# Minibinder mutations against a YCII-related domain

A tryptophan in a target helix marked one side of the binding site on this YCII-related domain-containing protein from the Terrabacteria group. Acidic helical surfaces and a stretch of strand and loop made up much of the rest. All structures and binding effects described here were computed, and none was measured.

Target sequence: MKYLLMIYASTEEWEALSESEHARMDADYEQLLADCTASGEWLAGDPLAGPPAGRAVRVRDGRTLVTDGPYLELKEHMAGYWLVDCESMDRAVEIAARFPDARHWGVEVRPLLGPGGAADDL

Starting 92-residue minibinder: GEETPEEKYERQKKLYQRQKAIIKRKLEEIRAKTPEDDEELARKVDEQLRYINGLEETEEAYEQFFDTLNYLRSAVFKLKYLLAQSLAAHAQ

Predicted structure:
């Protein structure tokens, strides 16, 4: 089944981390990616630009309204995503818990709907 | 205690410079280990080396450093994976 891992960070808090913690985070990311590619569970993943590079878009009365930043203003923002194909939600949570982001901020796990997704878990 | 704008700038600059140097060293190591006959991997690593070597040392660049480093770290992680695959295929 496919799960979206939404990986959150705080830019300010990330900047304040020690260099040894930055190195530890890098090692954790590297090992996690190696493990999930070896198991065939990793399908895709990319970093996202921070909120200042984003746009929130609405259409009201035929007018397109565009604002800078995220749709919702949050202290923590989505800094990246992984798409994984694994046996269960429990397994997806295990993978998410290995992210350094989960110990500092958070990772949200959401099942995909549709072919190969977790629609039968609804 | 609040950090002044000047103190924030110096902290960001130091963090940016140190992380960029670490990433550049990792890319150089990947390049050195890339098999000579894996031209596609060599091209991908060379693209990242050109990108990191072209980064500016300006106040505007430091204001964008989270995005820059987030991108580069992800690129390094993926290139290390591709290198491992290339080395396994080359050894057979």
């Amino acid at each position: 089944m496919k799960y979206l891992l939404m990986i959150y960070a705080s830019t300010e808090e990330w900047e304040a981390l020690s260099e040894s913690e930055h190195a530890r985070m890098d090692a954790d990311y590297e090992q996690l990616l190696a493990d999930c590619t070896a198991s065939g569970e990793w399908l895709a993943g990319d970093p996202l630009a921070g909120p200042p590079a984003g746009r929130a878009v609405r259409v009201r009365d035929g007018r397109t309204l565009v604002t800078d930043g995220p749709y919702l203003e949050l202290k923590e923002h989505m800094a990246g995503y992984w798409l994984v194909d694994c046996e269960s939600m429990d397994r997806a949570v295990e993978i998410a818990a290995r992210f350094p982001d989960a110990r500092h901020w958070g990772v949200e796990v959401r099942p995909l709907l549709g072919p190969g997704g977790a629609a039968d878990d609804l | 205690g609040e950090e002044t704008p000047e103190e924030k700038y110096e902290r960001q600059k130091k963090l940016y410079q140190r992380q960029k140097a670490i990433i550049k060293r990792k890319l150089e190591e990947i390049r050195a280990k890339t098999p000579e006959d894996d031209e596609e991997l060599a091209r991908k690593v060379d693209e990242q080396l050109r990108y990191i070597n072209g980064l500016e040392e300006t106040e505007e660049a430091y204001e964008q450093f989270f995005d820059t480093l987030n991108y580069l770290r992800s690129a390094v992680f993926k290139l290390k994976y591709l290198l491992a695959q290339s080395l396994a295929a080359h050894a057979q």

Binder helix 3 supplied most of the starting interface, placing Phe65, Phe66, Leu69 and Arg73 against that tryptophan, target Trp14. Binder helix 1 met target Glu15, Glu19, Asp26 and Glu30. Each mutant was made from the running best, initially the starting design, and compared with it.

## Phe77 to Ala

The predicted verdict on binder Phe77 to Ala was strongly detrimental. The helix 3 ring had rested against target Asp26, Tyr29 and Glu30, and the mutant could not be placed reliably. Alanine may have been too short to engage that patch. It was dropped.

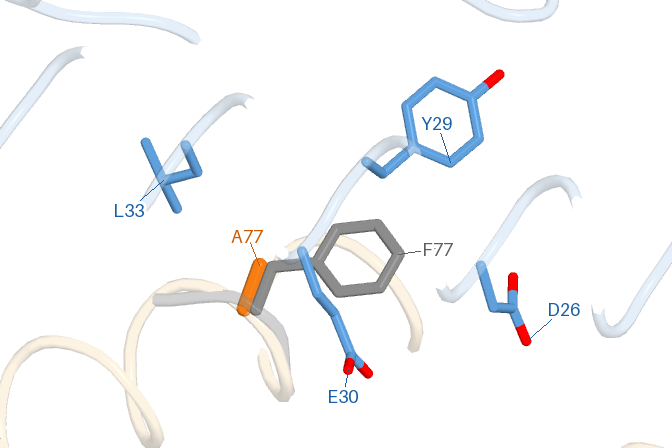
Phe77 to Ala is laid onto the earlier pose, with the old side chain gray, the new one orange, and target Asp26, Tyr29, Glu30 and Leu33 blue. The close-ups each come from a single predicted structure, whose polar contacts are dashed; some don't hold up in repeat predictions, and the text doesn't count them.

## Leu15 to Asp, Arg73 to Leu and Phe77 to Tyr

Predicted binding deteriorated sharply after binder Leu15 to Asp, Arg73 to Leu and Phe77 to Tyr. No dependable pose emerged. Aspartate might have repelled target Glu15, and leucine could not replace the arginine's salt bridge to target Asp26, but individual blame could not be assigned. None was kept.

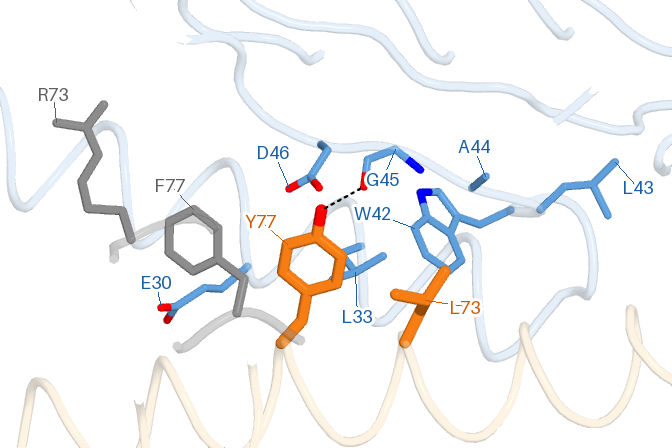
Phe77 to Tyr and Arg73 to Leu are shown with target Glu30, Leu33, Trp42 and Asp46.

## Asn70 to Ala

I judged binder Asn70 to Ala neutral for predicted binding. This helix 3 position still touched target Pro47 but lost its hydrogen bond to the backbone of target Ala79, suggesting that the bond was dispensable here. The running best kept asparagine.

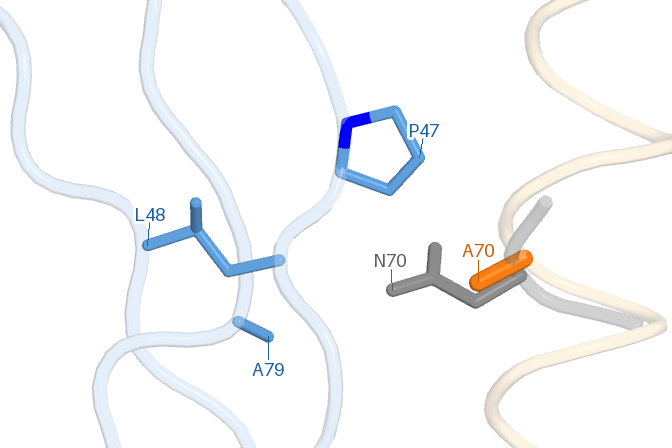
Asn70 to Ala is shown with target Pro47, Leu48 and Ala79.

## Tyr71 to Asp

Binder Tyr71 to Asp was predicted to lower affinity greatly and was rejected. The helix 3 tyrosine had only grazed target Pro47, yet the mutant had no reliable placement. So slight a contact did not explain the loss.

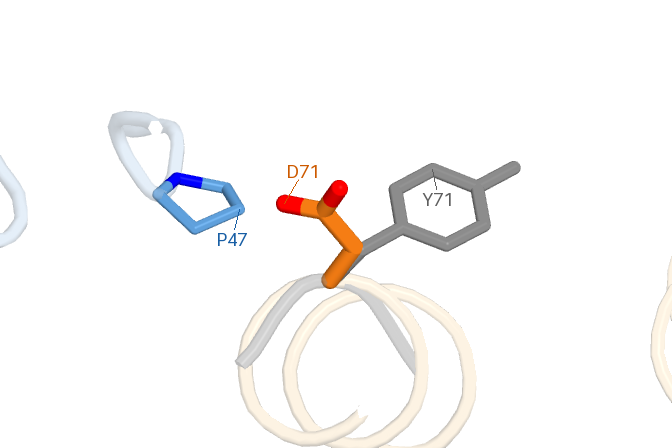
Tyr71 to Asp is laid onto the earlier pose beside target Pro47.

## Arg11 to Ile

Binder Arg11 to Ile came out as highly detrimental in the modelling. The helix 1 arginine had merely brushed target Glu15, and the mutant's pose was uncertain. Losing positive charge near an acidic surface might have mattered, though the contacts did not establish a cause. Arginine stayed.

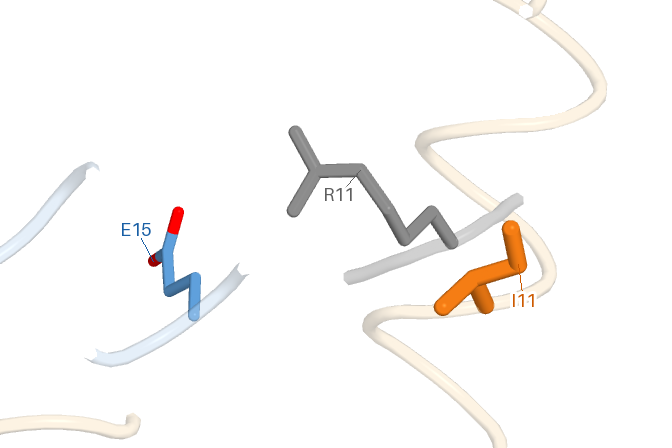
Arg11 to Ile is shown with target Glu15.

## Lys26 to Arg, Phe66 to Asn and Asp67 to Leu

Modelled binding fell steeply after binder Lys26 to Arg, Phe66 to Asn and Asp67 to Leu. The lysine had paired with target Asp26 and Glu30, the ring had lain against target Thr11, Trp14 and Ala79, and the aspartate had hydrogen-bonded to the backbone of target Gly50. Lost packing or hydrogen bonding was plausible, but there was no trustworthy pose to check. The set was discarded.

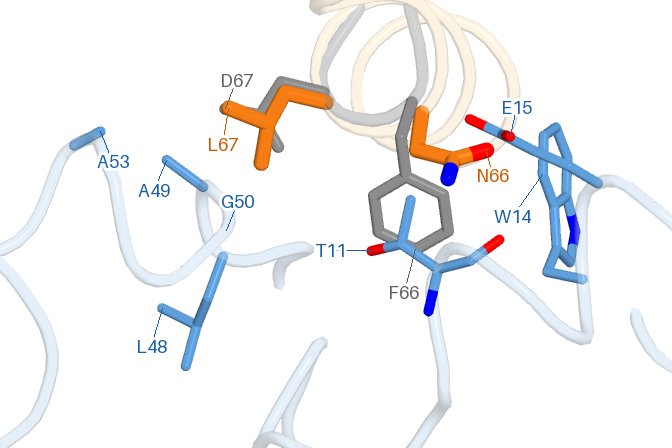
Phe66 to Asn and Asp67 to Leu are laid onto the earlier pose near target Thr11, Trp14, Ala49 and Gly50.

## Lys78 to Asn

I counted binder Lys78 to Asn a loser for predicted binding. The helix 3 lysine had packed against target Trp42, hydrogen-bonded to the backbone of target Gly45 and formed a salt bridge with target Asp46. Short, neutral asparagine probably could not combine those roles, although its placement was unresolved. Lysine stayed.

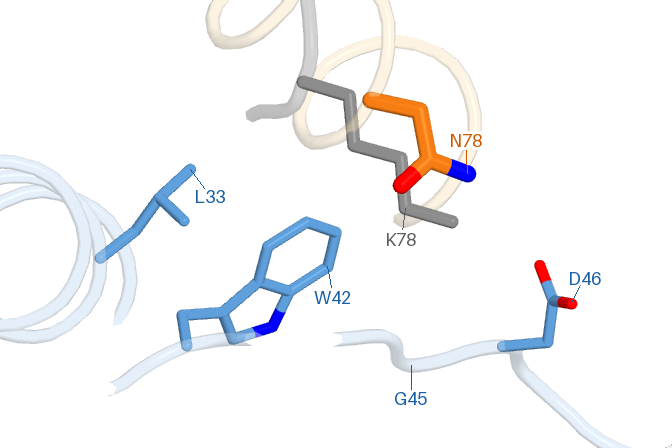
Lys78 to Asn is shown with target Leu33, Trp42, Gly45 and Asp46.

## Ile23 to Phe, Phe65 to Ala and Leu69 to Phe

Binder Ile23 to Phe, Phe65 to Ala and Leu69 to Phe were together predicted to enhance affinity greatly, and this mutant became the running best. Positions 65 and 69 both still touched target Trp14, but the aromatic ring now sat a turn farther along helix 3. On helix 1, Phe23 just reached target Asp26.

Elsewhere, binder Leu15 gained contact with target Trp14, and binder Arg11 hydrogen-bonded to the backbone of target Glu15. Binder Arg73 shifted its packing from target Trp14 to Tyr29, while binder Lys26 and Phe77 lost their contacts with target Asp26. Redistributing bulk may have improved the fit around the tryptophan, but no single mutation could be credited.

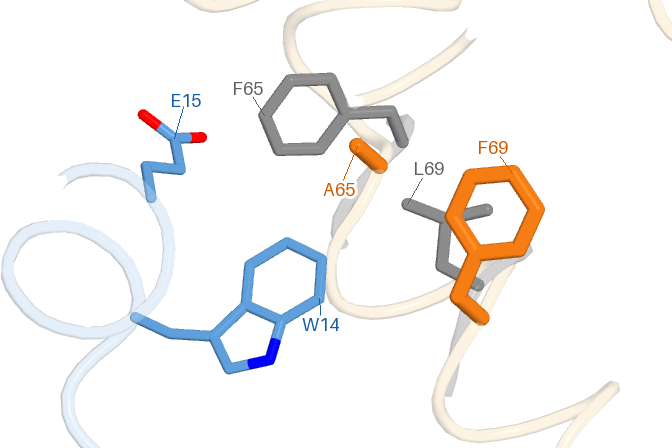
Phe65 to Ala and Leu69 to Phe are shown with target Trp14 and Glu15.

## Phe66 to Trp

The computed verdict on binder Phe66 to Trp was detrimental. The larger ring kept its neighbours, reached target His77 and hydrogen-bonded to the backbone of target Leu48. However, binder Phe69 left target Trp14, binder Asn70 lost its bond to target Ala79, and binder Lys26 lost its salt bridge to target Glu30. Accommodating the indole apparently cost more than it returned, and phenylalanine stayed.

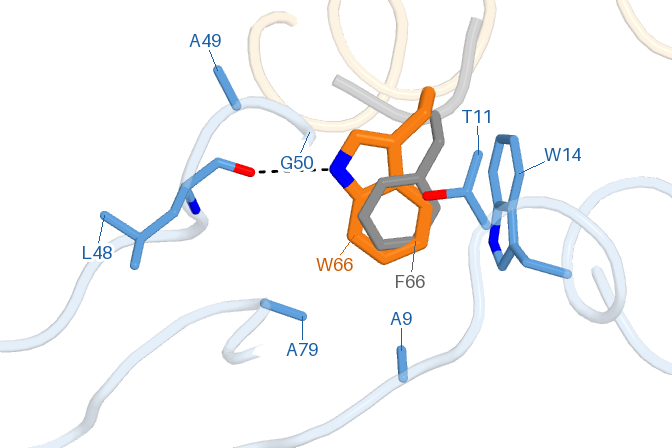
Phe66 to Trp is shown with target Ala9, Thr11, Trp14, Leu48 and Ala79.

## Phe66 to Trp, Asp67 to Leu and Phe77 to Tyr

Expected binding worsened greatly after binder Phe66 to Trp, Asp67 to Leu and Phe77 to Tyr. Tryptophan traded target Ala9 for His77, while tyrosine kept the old ring's partners. Leucine still touched target Ala49 but lost the hydrogen bond to the backbone of target Gly50, which may have compounded the tryptophan's cost. None was carried forward.

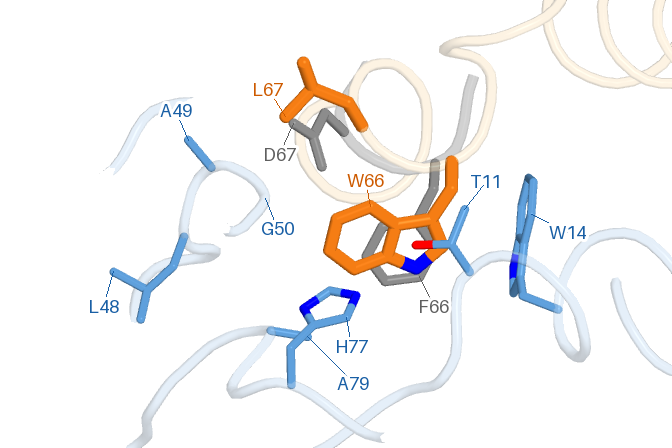
Phe66 to Trp and Asp67 to Leu are shown with target Trp14, Ala49, Gly50 and His77.

## Arg18 to His, Asp67 to His and Phe77 to Lys

I rated the combination of binder Arg18 to His, Asp67 to His and Phe77 to Lys a loser for modelled binding. Position 18 lost its salt bridge to target Glu19, and position 67 left target Ala49 and Gly50 for His77. Lysine preserved the packing against target Tyr29, Glu30 and Leu33. New salt bridges to target Glu15 and Asp26 apparently did not compensate, and the running best stood.

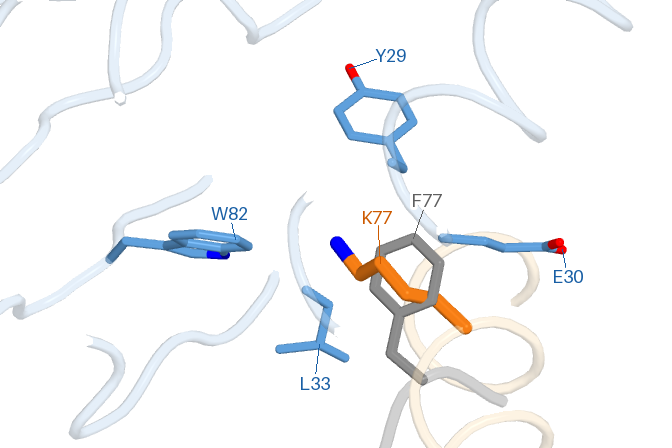
Phe77 to Lys is shown with target Tyr29, Glu30, Leu33 and Trp82.

## Leu15 to Tyr, Arg18 to Leu and Asp67 to Asn

Binder Leu15 to Tyr, Arg18 to Leu and Asp67 to Asn were jointly predicted to lower affinity and were dropped. Tyrosine added a hydrogen bond to target Trp14, and asparagine preserved the bond to target Gly50. However, the salt bridge to target Glu19 vanished, binder Gln12 lost its bond to target Glu15, and binder Glu3 approached target Glu12. Poorer charge matching was a plausible cause.

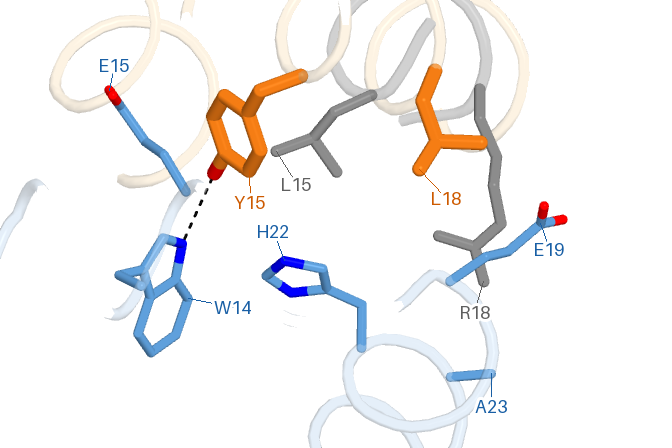
Leu15 to Tyr and Arg18 to Leu are shown with target Trp14, Glu15, Glu19 and His22.

## Tyr81 to Val

Binder Tyr81 to Val came out as beneficial in the modelling and joined the running best. This helix 3 position kept its contact with target Thr37 and added Leu33. Binder Phe77 shifted from target Leu33 to Asp26, and binder Lys78 regained packing against target Trp42. A compact, branched side chain seemed to suit this edge better.

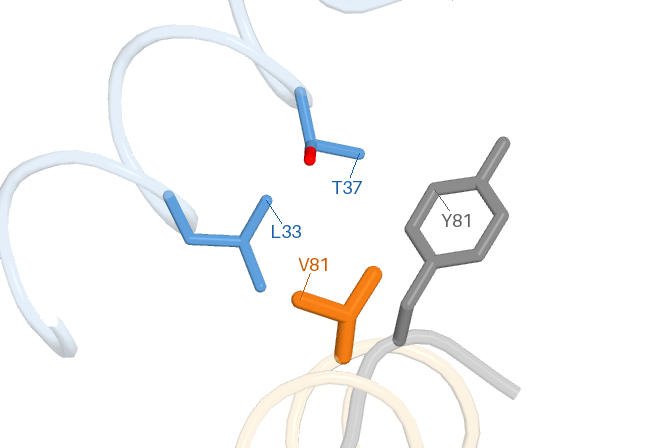
Tyr81 to Val is shown with target Leu33 and Thr37.

## Gln85 to Val

Predicted binding remained comparable after binder Gln85 to Val. Glutamine had only skimmed target Thr37 and valine made no lasting contact, consistent with this end of helix 3 lying outside the main interface. Glutamine stayed.

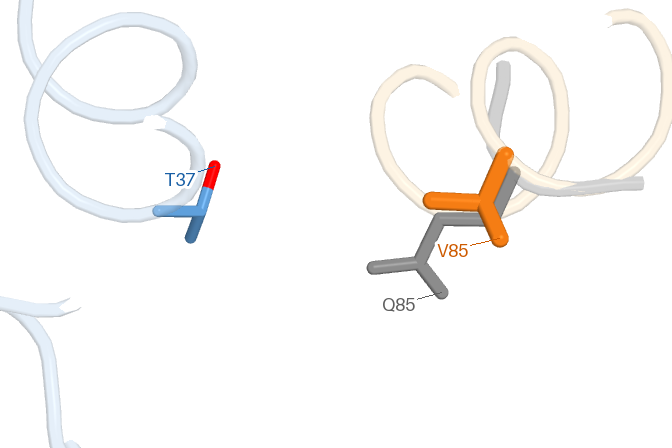
Gln85 to Val is shown with target Thr37.

## Phe77 to Asn

I judged binder Phe77 to Asn a winner for predicted binding, and it entered the running best. Asparagine kept contact with target Glu30 but not Asp26 or Tyr29, and binder Phe69 lost its packing against target Trp14. These losses did not explain the gain. A polar amide may have suited the acidic surroundings, though the earlier alanine had been tested in a different background.

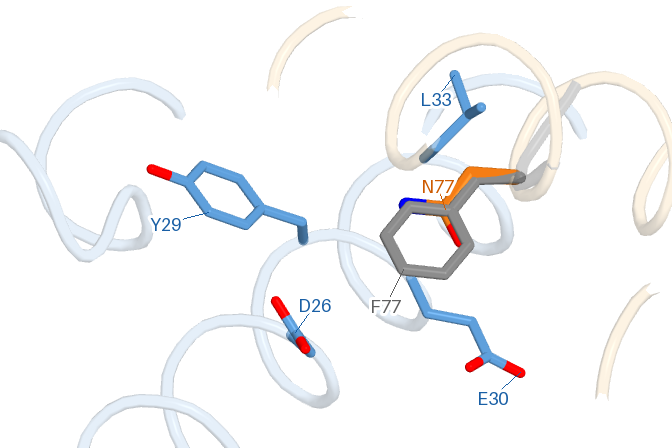
Phe77 to Asn is shown with target Asp26, Tyr29, Glu30 and Leu33.

## Phe23 to Gly

Binder Phe23 to Gly was predicted to preserve affinity. Its faint contact with target Asp26 disappeared, binder Phe69 returned to target Trp14, and binder Lys26 lost its salt bridge to target Glu30. The ring thus seemed dispensable at this stage, although the running best retained it.

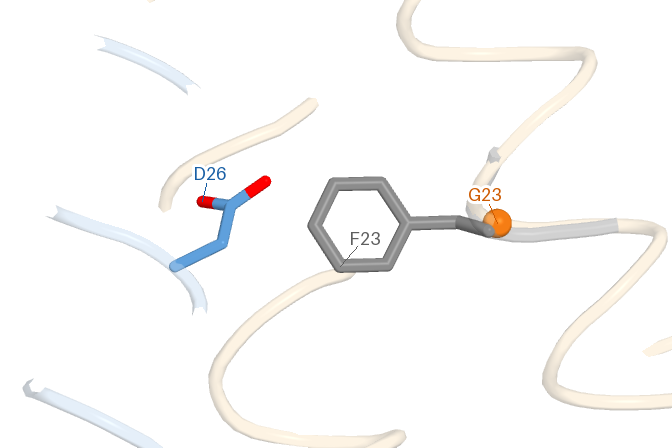
Phe23 to Gly is shown with target Asp26.

## Arg18 to Lys

The computed effect of binder Arg18 to Lys was inconsequential. Lysine reproduced both the packing and the salt bridge with target Glu19, suggesting that either long, positive side chain could serve. Arginine stayed.

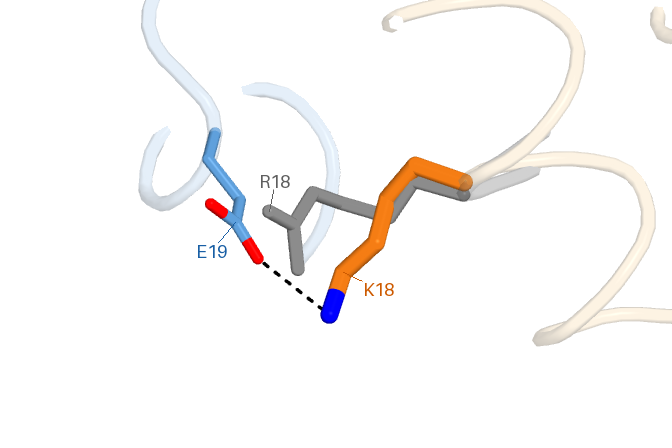
Arg18 to Lys is shown with target Glu19.

## Leu15 to Ala

Modelled binding deteriorated after binder Leu15 to Ala. Leucine had nestled against target Trp14, Glu15 and His22, whereas alanine held none of them. Binder Gln19 and Phe69 picked up contact with the tryptophan, but binder Arg11 lost its hydrogen bond and binder Lys26 its salt bridge. A methyl group was probably too small for this space, and leucine stayed.

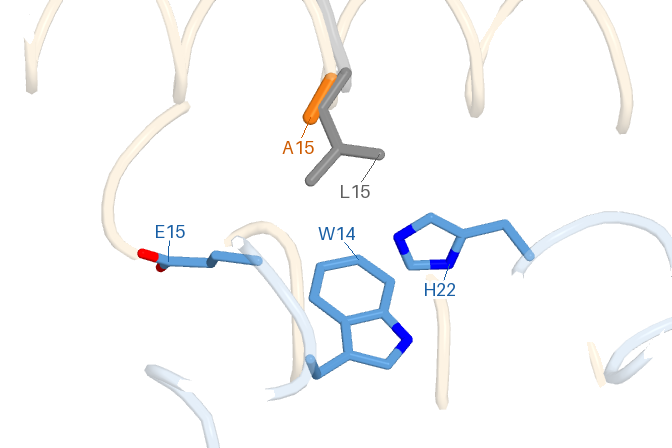
Leu15 to Ala is shown with target Trp14, Glu15 and His22.

## The overall best and what the target favored

The best design carried Ile23 to Phe, Phe65 to Ala, Leu69 to Phe, Phe77 to Asn and Tyr81 to Val. Its predicted binding was far better than that of the start, and its interface was modelled with confidence.

Final sequence: GEETPEEKYERQKKLYQRQKAIFKRKLEEIRAKTPEDDEELARKVDEQLRYINGLEETEEAYEQAFDTFNYLRSAVNKLKVLLAQSLAAHAQ

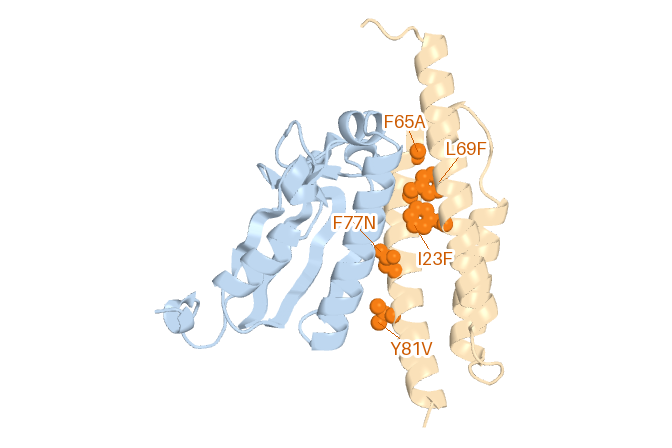
The final complex shows the target in pale blue and the binder in pale orange, with side chains that differ from the start as orange spheres.

The predictions favored carefully sized hydrophobic residues around target Trp14: binder Leu15 and Phe66, with Ala65 and Phe69 supported only as part of a combined change. Along the acidic helices, they favored keeping binder Arg11 and a positive residue at 18. Binder Lys26, Arg73 and Lys80 also supplied salt bridges, though none was tested alone.

Beside the target's strand and loop, the preferred binder had Lys78, Tyr71 and probably a hydrogen-bond acceptor at 67. Compact Val81 suited target Leu33 and Thr37, and with it in place, polar Asn77 was preferred beside target Glu30. The predictions argued against alanine at binder positions 15 or 77, isoleucine at 11, tryptophan at 66, aspartate at 71 and asparagine at 78.